# Minibinder mutations against a staphylococcal lactose PTS EIIB domain

The target is the PTS EIIB type-3 domain of the lactose-specific PTS system EIICB component from Staphylococcus aureus.

Target sequence: QTNVLVLCAGGGTSGLLANALNKAAEEYHVPVKAAAGGYGAHMDIMKEYQLIILAPQVASNYEDIKQDTDRLGIKLAKTQGAEYIKLTRDGQAALDFVQQQFEN

Starting minibinder: MSEYMKEFLRKLRDQLEEAAEWIGEFIEEIKKASGKEREAIKKLLIAFLIEFIGLIIIQYKETKRLEKEEAAAQ

Backbone model:
Amino acid sequence: QTNVLVLCAGGGTSGLLANALNKAAEEYHVPVKAAAGGYGAHMDIMKEYQLIILAPQVASNYEDIKQDTDRLGIKLAKTQGAEYIKLTRDGQAALDFVQQQFEN
Amino acid sequence: MSEYMKEFLRKLRDQLEEAAEWIGEFIEEIKKASGKEREAIKKLLIAFLIEFIGLIIIQYKETKRLEKEEAAAQ
């Protein structure tokens, strides 16, 4: 099972993408489980996840968090604004986005 | 100005530049959308802005906390 953490600035709006991922994972029988969180609070729970997705609000923090994710072996992705909107509304696209992060 | 405050302002500038990009993209998506889809994207933009401001406030308070700790250590 792939555990995914979606981070936004406050921890509320990341639930929209996390919910889209979980619904699509159930529908398509894909072993993905997503959780939502706010930037800053992630430091205590990062080890539980294989992928962290940054919402556009916190994309500027990419280089700062990458130091930790590289050290822990966690994949890190950031999203653009229009991309984020699409992913929250198209669960299959959201699952494809997640799977692409694990392709070499 | 403290080194902590200088770092806060530098990061704030980077955050605001990035915000201009995602705000612009949200506005374009709102223009393309209609009906309930448009309303949903508008609500998401407002929530994004509220959370973004909250994060900046937290970062400012942390900056002031560090300055206070530095002063108390002397």

Every structure and every effect on binding described here is predicted by computation, and none is measured.

## Trial 1: E51N

E51, on binder helix 2, lies against target A9, G10 and T13. It hydrogen-bonds to the backbone of target G10, G12 and T13, and to the T13 and Q57 side chains.

With asparagine here, predicted affinity is far lower, and the starting design remains the current lead. N51 still touches target A9 and G10 but makes none of those hydrogen bonds. Elsewhere, binder W22 loses its bond to the target P56 backbone, while binder E18 gains one to the S60 backbone. The glycine-rich loop probably cradles a negative charge with its backbone NH groups, and asparagine is both neutral and shorter.

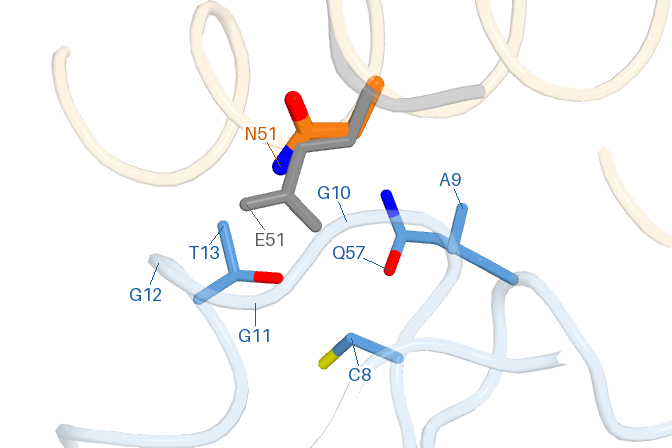
E51N, with the old side chain in gray, the new one in orange, and target residues including G10, G12, T13 and Q57 in blue. Here and below, any dashes link polar atoms that lie close in one sampled model; the text goes by what most predictions agree on, which may be fewer bonds.

## Trial 2: F26M

Methionine replaces F26 on binder helix 1, whose ring rests on target G81 and I85.

The variant ranks worse than the current lead and is dropped. M26 reaches the same target residues, so the contacts alone do not explain the decline. A flexible chain may cover this patch less well than a flat ring.

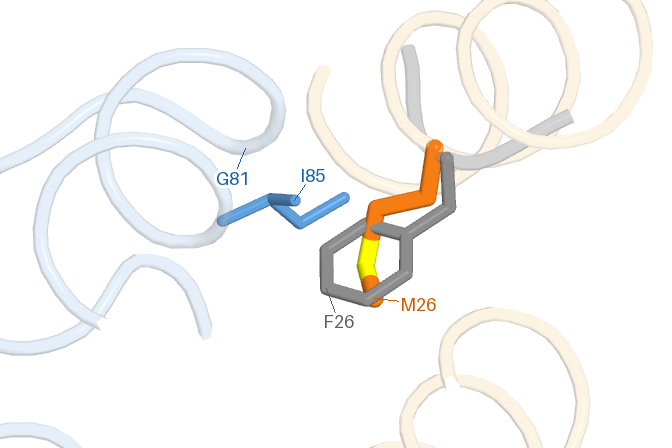
F26M beside target G81 and I85.

## Trial 3: F26Y

This mutation adds a hydroxyl to the same binder ring, over target G81 and I85.

The result is expected to be a much weaker binder, so F26 stays. Y26 keeps both neighbours, but binder W22 loses its hydrogen bond to the target P56 backbone and binder E51 loses contact with target A9. Binder E18 gains a bond to the target S60 backbone. Making room for the hydroxyl may shift the binder unfavorably.

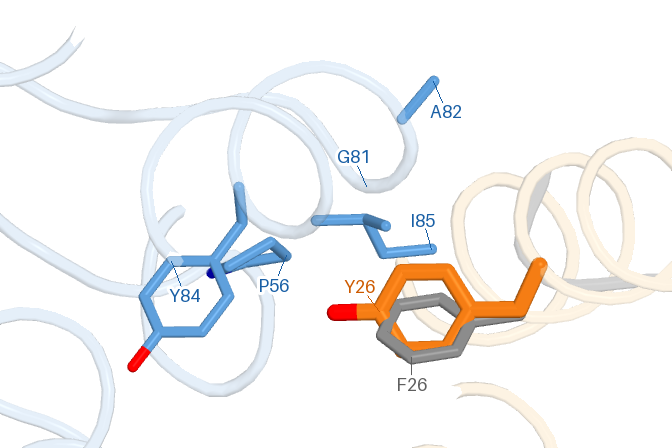
F26Y with target P56, G81, A82, Y84 and I85.

## Trial 4: E37A

Binder E37, on helix 2, lies against target R89 and forms a salt bridge with it. Alanine removes the charge and most of the side chain.

Predicted affinity is slightly higher, and E37A enters the current lead. A37 only grazes target R89. The salt bridge appears dispensable, and alanine's preference for helices may account for the small gain.

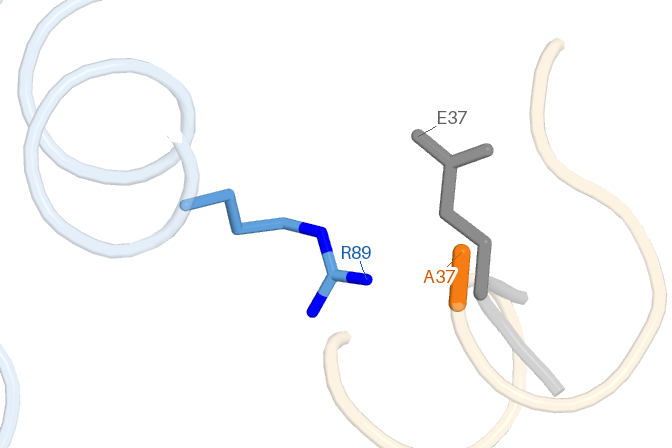
E37A next to target R89.

## Trial 5: K11T

Threonine takes the place of K11 on binder helix 1, the salt-bridge partner of target D64.

This design ranks far worse and is set aside. T11 has no lasting contact with the target, and binder E25 no longer rests against target A82. Unlike the pair removed in the previous trial, this charge pair seems to anchor the binder. The β-branched threonine may also weaken the helix.

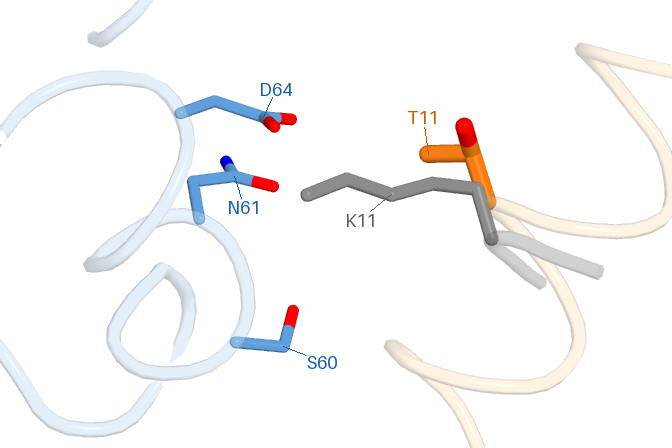
K11T with target S60, N61 and D64.

## Trial 6: D14V

Binder D14, on helix 1, only brushes target S60. Here it becomes a nonpolar valine.

Predicted affinity is essentially unchanged, and the current lead keeps D14. V14 is just as marginal to target S60, which suggests that the position contributes little. The hydrogen bond from binder W22 to the target P56 backbone disappears without evident cost.

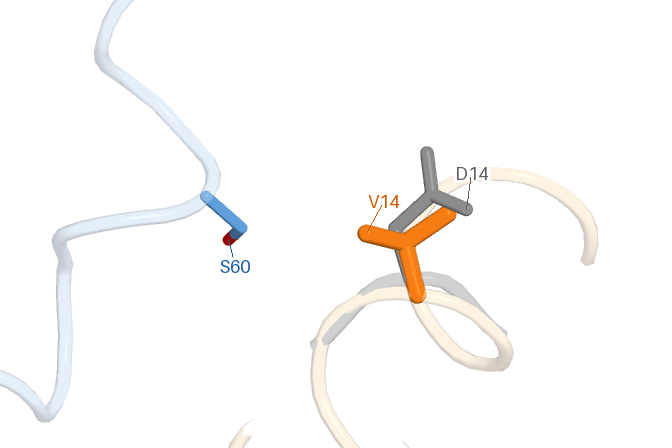
D14V near target S60.

## Trial 7: L66E

L66 sits late in binder helix 2 and makes no persistent contact with the target. The mutation puts a negative charge there.

The variant is expected to be a weaker binder and is not kept. E66 also stays clear of the target, so contacts offer no explanation. An effect on the binder's own fold or net charge is possible.

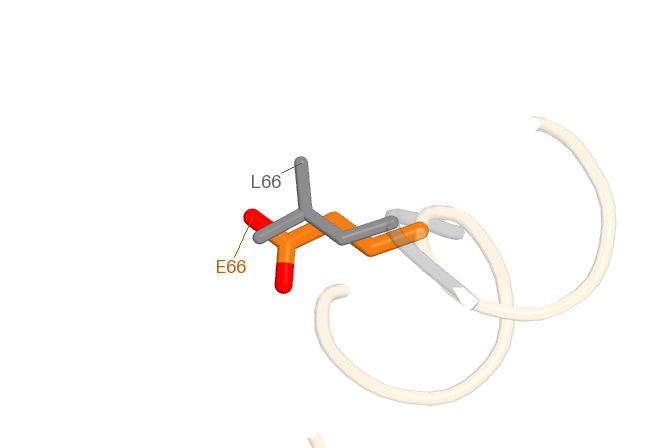
L66E, with no target residue near enough to draw.

## Trial 8: I58R

Arginine replaces binder I58, a helix 2 residue with no regular partner on the target.

The design ranks better, and I58R joins E37A in the current lead. R58 hydrogen-bonds to the backbone of target A9. Its length and hydrogen-bond donors probably let it reach a carbonyl that isoleucine cannot use, extending the hold on the loop around binder E51.

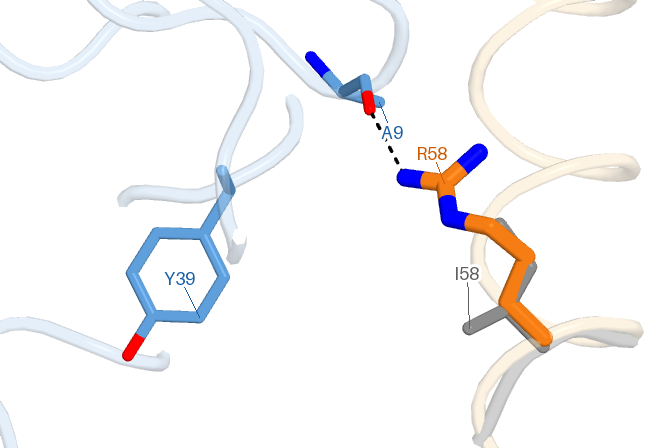
I58R with target A9 and Y39.

## Trial 9: A47L

Binder A47, on helix 2, makes only glancing contact with target T13 and Q57. Leucine adds nonpolar bulk.

The variant ranks about level with the current lead, which retains A47. L47 does settle against target T13, but the added contact may be too small or too exposed to matter.

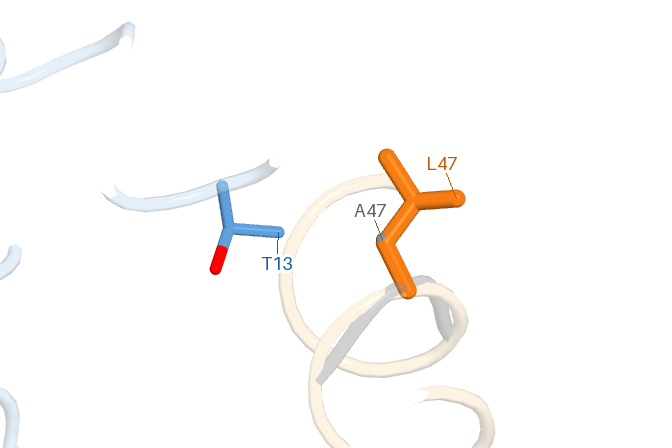
A47L beside target T13.

## Trial 10: D14A

Binder D14, at the fringe of the interface by target S60, is now trimmed to alanine.

There is little change in predicted affinity, and the mutation is not carried forward. A14 still only skims target S60. The salt bridge between binder K11 and target D64 is absent in this model, a caution against blaming the K11T result on that bridge alone.

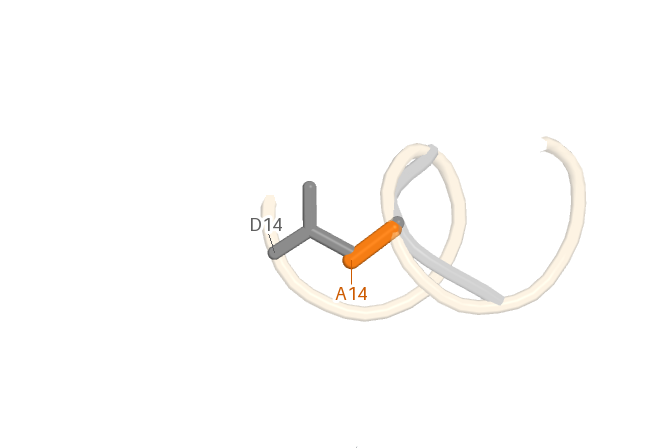
D14A, with no target residue within drawing range.

## Trial 11: F48T

F48, on binder helix 2, nestles among target T13, P56, Q57 and Y84, and its backbone hydrogen-bonds to Q57. Threonine is smaller and more polar.

Predicted affinity is lower, so the current lead stands. T48 keeps the backbone bond and touches only target Q57. Binder E18 also loses contact with target A59, binder L44 loses target Y84, and binder E51 loses its hydrogen bond to target Q57. Threonine likely underfills the site and loosens its surroundings.

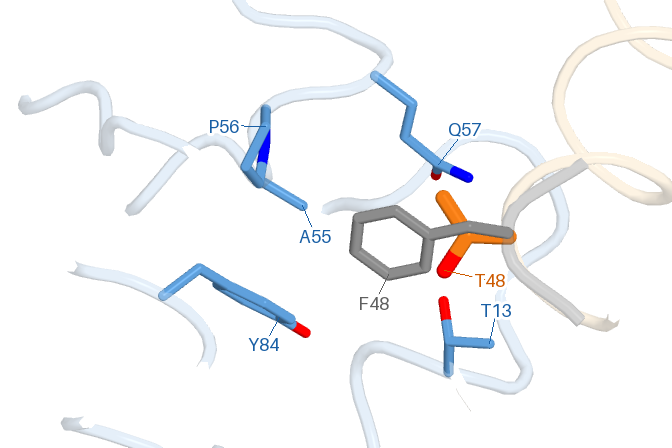
F48T among target T13, P56, Q57 and Y84.

## Trial 12: E18N

In the current lead, E18 on binder helix 1 leans on target A59. Asparagine shortens and neutralizes the side chain.

This variant ranks slightly better and becomes the current lead. N18 hydrogen-bonds to the target P56 backbone and lies against S60. The likely advantage is that an amide can donate a hydrogen bond to a backbone carbonyl, which a charged glutamate cannot.

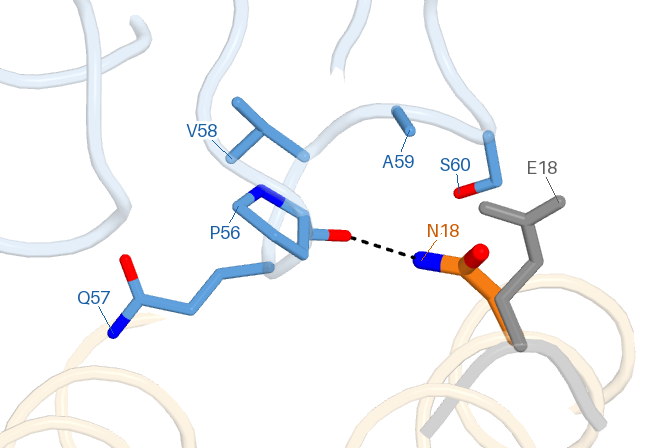
E18N with target P56, Q57, V58, A59 and S60.

## Trial 13: E25W

Tryptophan replaces E25 on binder helix 1, which touches target G81 and A82 and hydrogen-bonds to their backbone.

A far weaker binder is expected, and E25 is retained. W25 still touches both residues and adds contact and a hydrogen bond with target Q80, but the backbone bonds are gone. Binder W22 bonds to the target P56 backbone and binder F52 meets target Q57, while binder I41 parts from target I85 and binder L44 from target L16 and Y84. Glutamate probably caps the free NH groups at the start of this target helix. The bulky indole cannot do so, and may also tilt the binder.

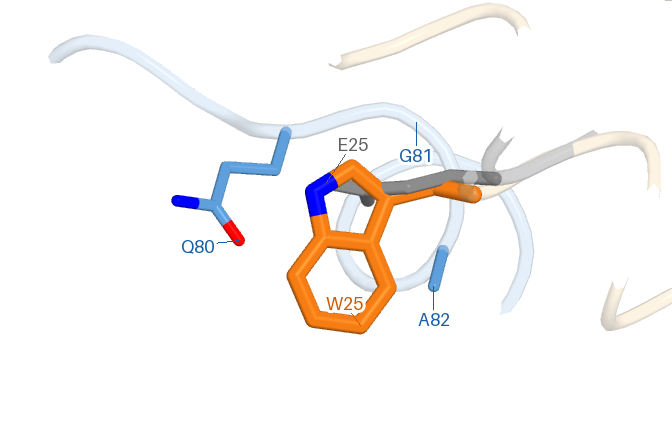
E25W against target Q80, G81 and A82.

## Trial 14: L44V

Binder L44, on helix 2, contacts target T13, L16 and Y84. Valine is a shorter nonpolar substitute.

The two designs rank about the same, and the current lead keeps leucine. V44 touches only target L16, suggesting that the contacts with T13 and Y84 are expendable from this position.

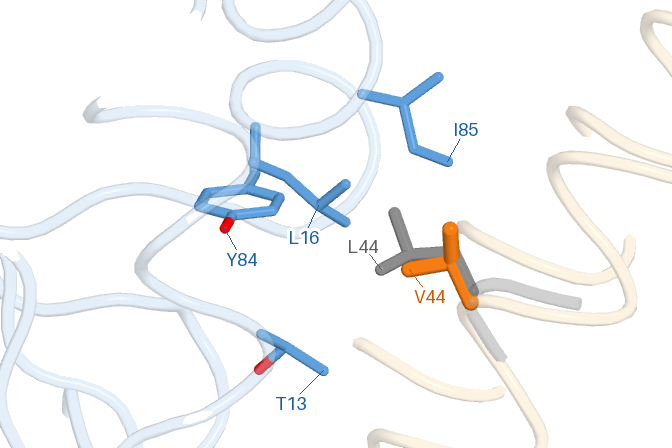
L44V with target T13, L16, Y84 and I85.

## Trial 15: L44E

The same binder leucine, set against target T13, L16 and Y84, now becomes glutamate.

Predicted affinity is far lower, and the mutation is discarded. The binder cannot be placed reliably on the target, so no new contacts can be assigned. Since valine is tolerated, the likely problem is the cost of burying a charge on a largely nonpolar surface.

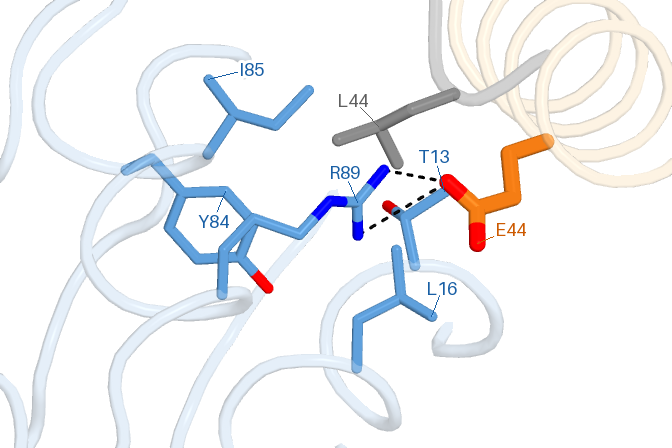
L44E with target T13, L16, Y84, I85 and R89.

## Trial 16: F48M

Methionine replaces binder F48, whose ring sits among target T13, P56, Q57 and Y84.

The variant is expected to be a stronger binder and takes over as the current lead. M48 keeps all those neighbours and the hydrogen bond from its backbone to target Q57, although binder L44 loses contact with target Y84. No added contact explains the gain. Methionine may span the site as threonine cannot, while adapting to its shape more easily than a rigid ring.

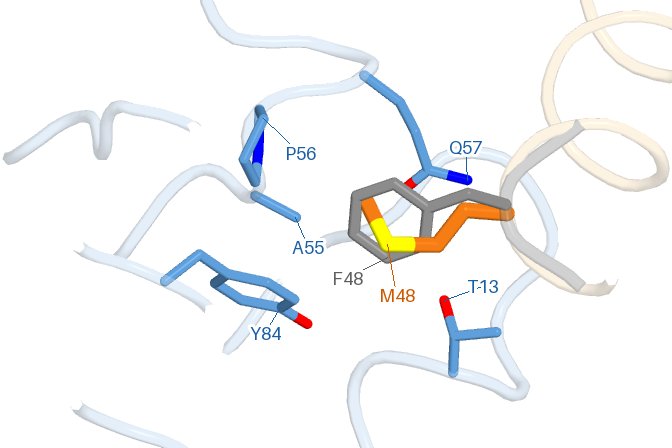
F48M among target T13, P56, Q57 and Y84.

## The resulting design and the target's preferences

The best design of the series carries E18N, E37A, F48M and I58R. It ranks far better than the start, and its interface is predicted with confidence.

Final sequence: MSEYMKEFLRKLRDQLENAAEWIGEFIEEIKKASGKAREAIKKLLIAMLIEFIGLIIRQYKETKRLEKEEAAAQ

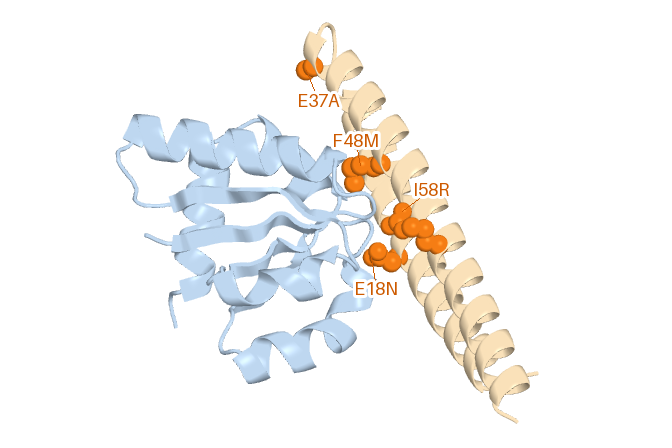
The whole final complex, with the target in pale blue, the binder in pale orange and the side chains that differ from the start as orange spheres.

The predictions favor a binder whose polar side chains complement the target's backbone. Glutamate at binder position 51 suits the glycine-rich stretch from target G10 to T13, and glutamate at 25 suits the helix start at target G81 and A82. Donors are favored at binder position 58, where arginine reaches target A9, and more modestly at 18, where asparagine reaches target P56. Binder K11, facing target D64, is strongly preferred over threonine, whereas the salt bridge to target R89 can be given up.

The favored nonpolar side chains depend on the site. Methionine ranks above phenylalanine at binder position 48, near target P56 and Y84, but the order reverses at binder position 26, over target G81 and I85. Binder position 44 accepts leucine or valine against target L16. Binder W22, E29, I41 and L55 also line the modelled interface, but no trial varies them.

On the binder, the predictions argue against replacing E25 with tryptophan or E51 with asparagine, adding a hydroxyl to F26, shrinking position 48 to threonine, or putting a negative charge at 44. The mutations tried at 14 and 47 make little difference, while L66E shows that a change away from the interface can still lower predicted affinity.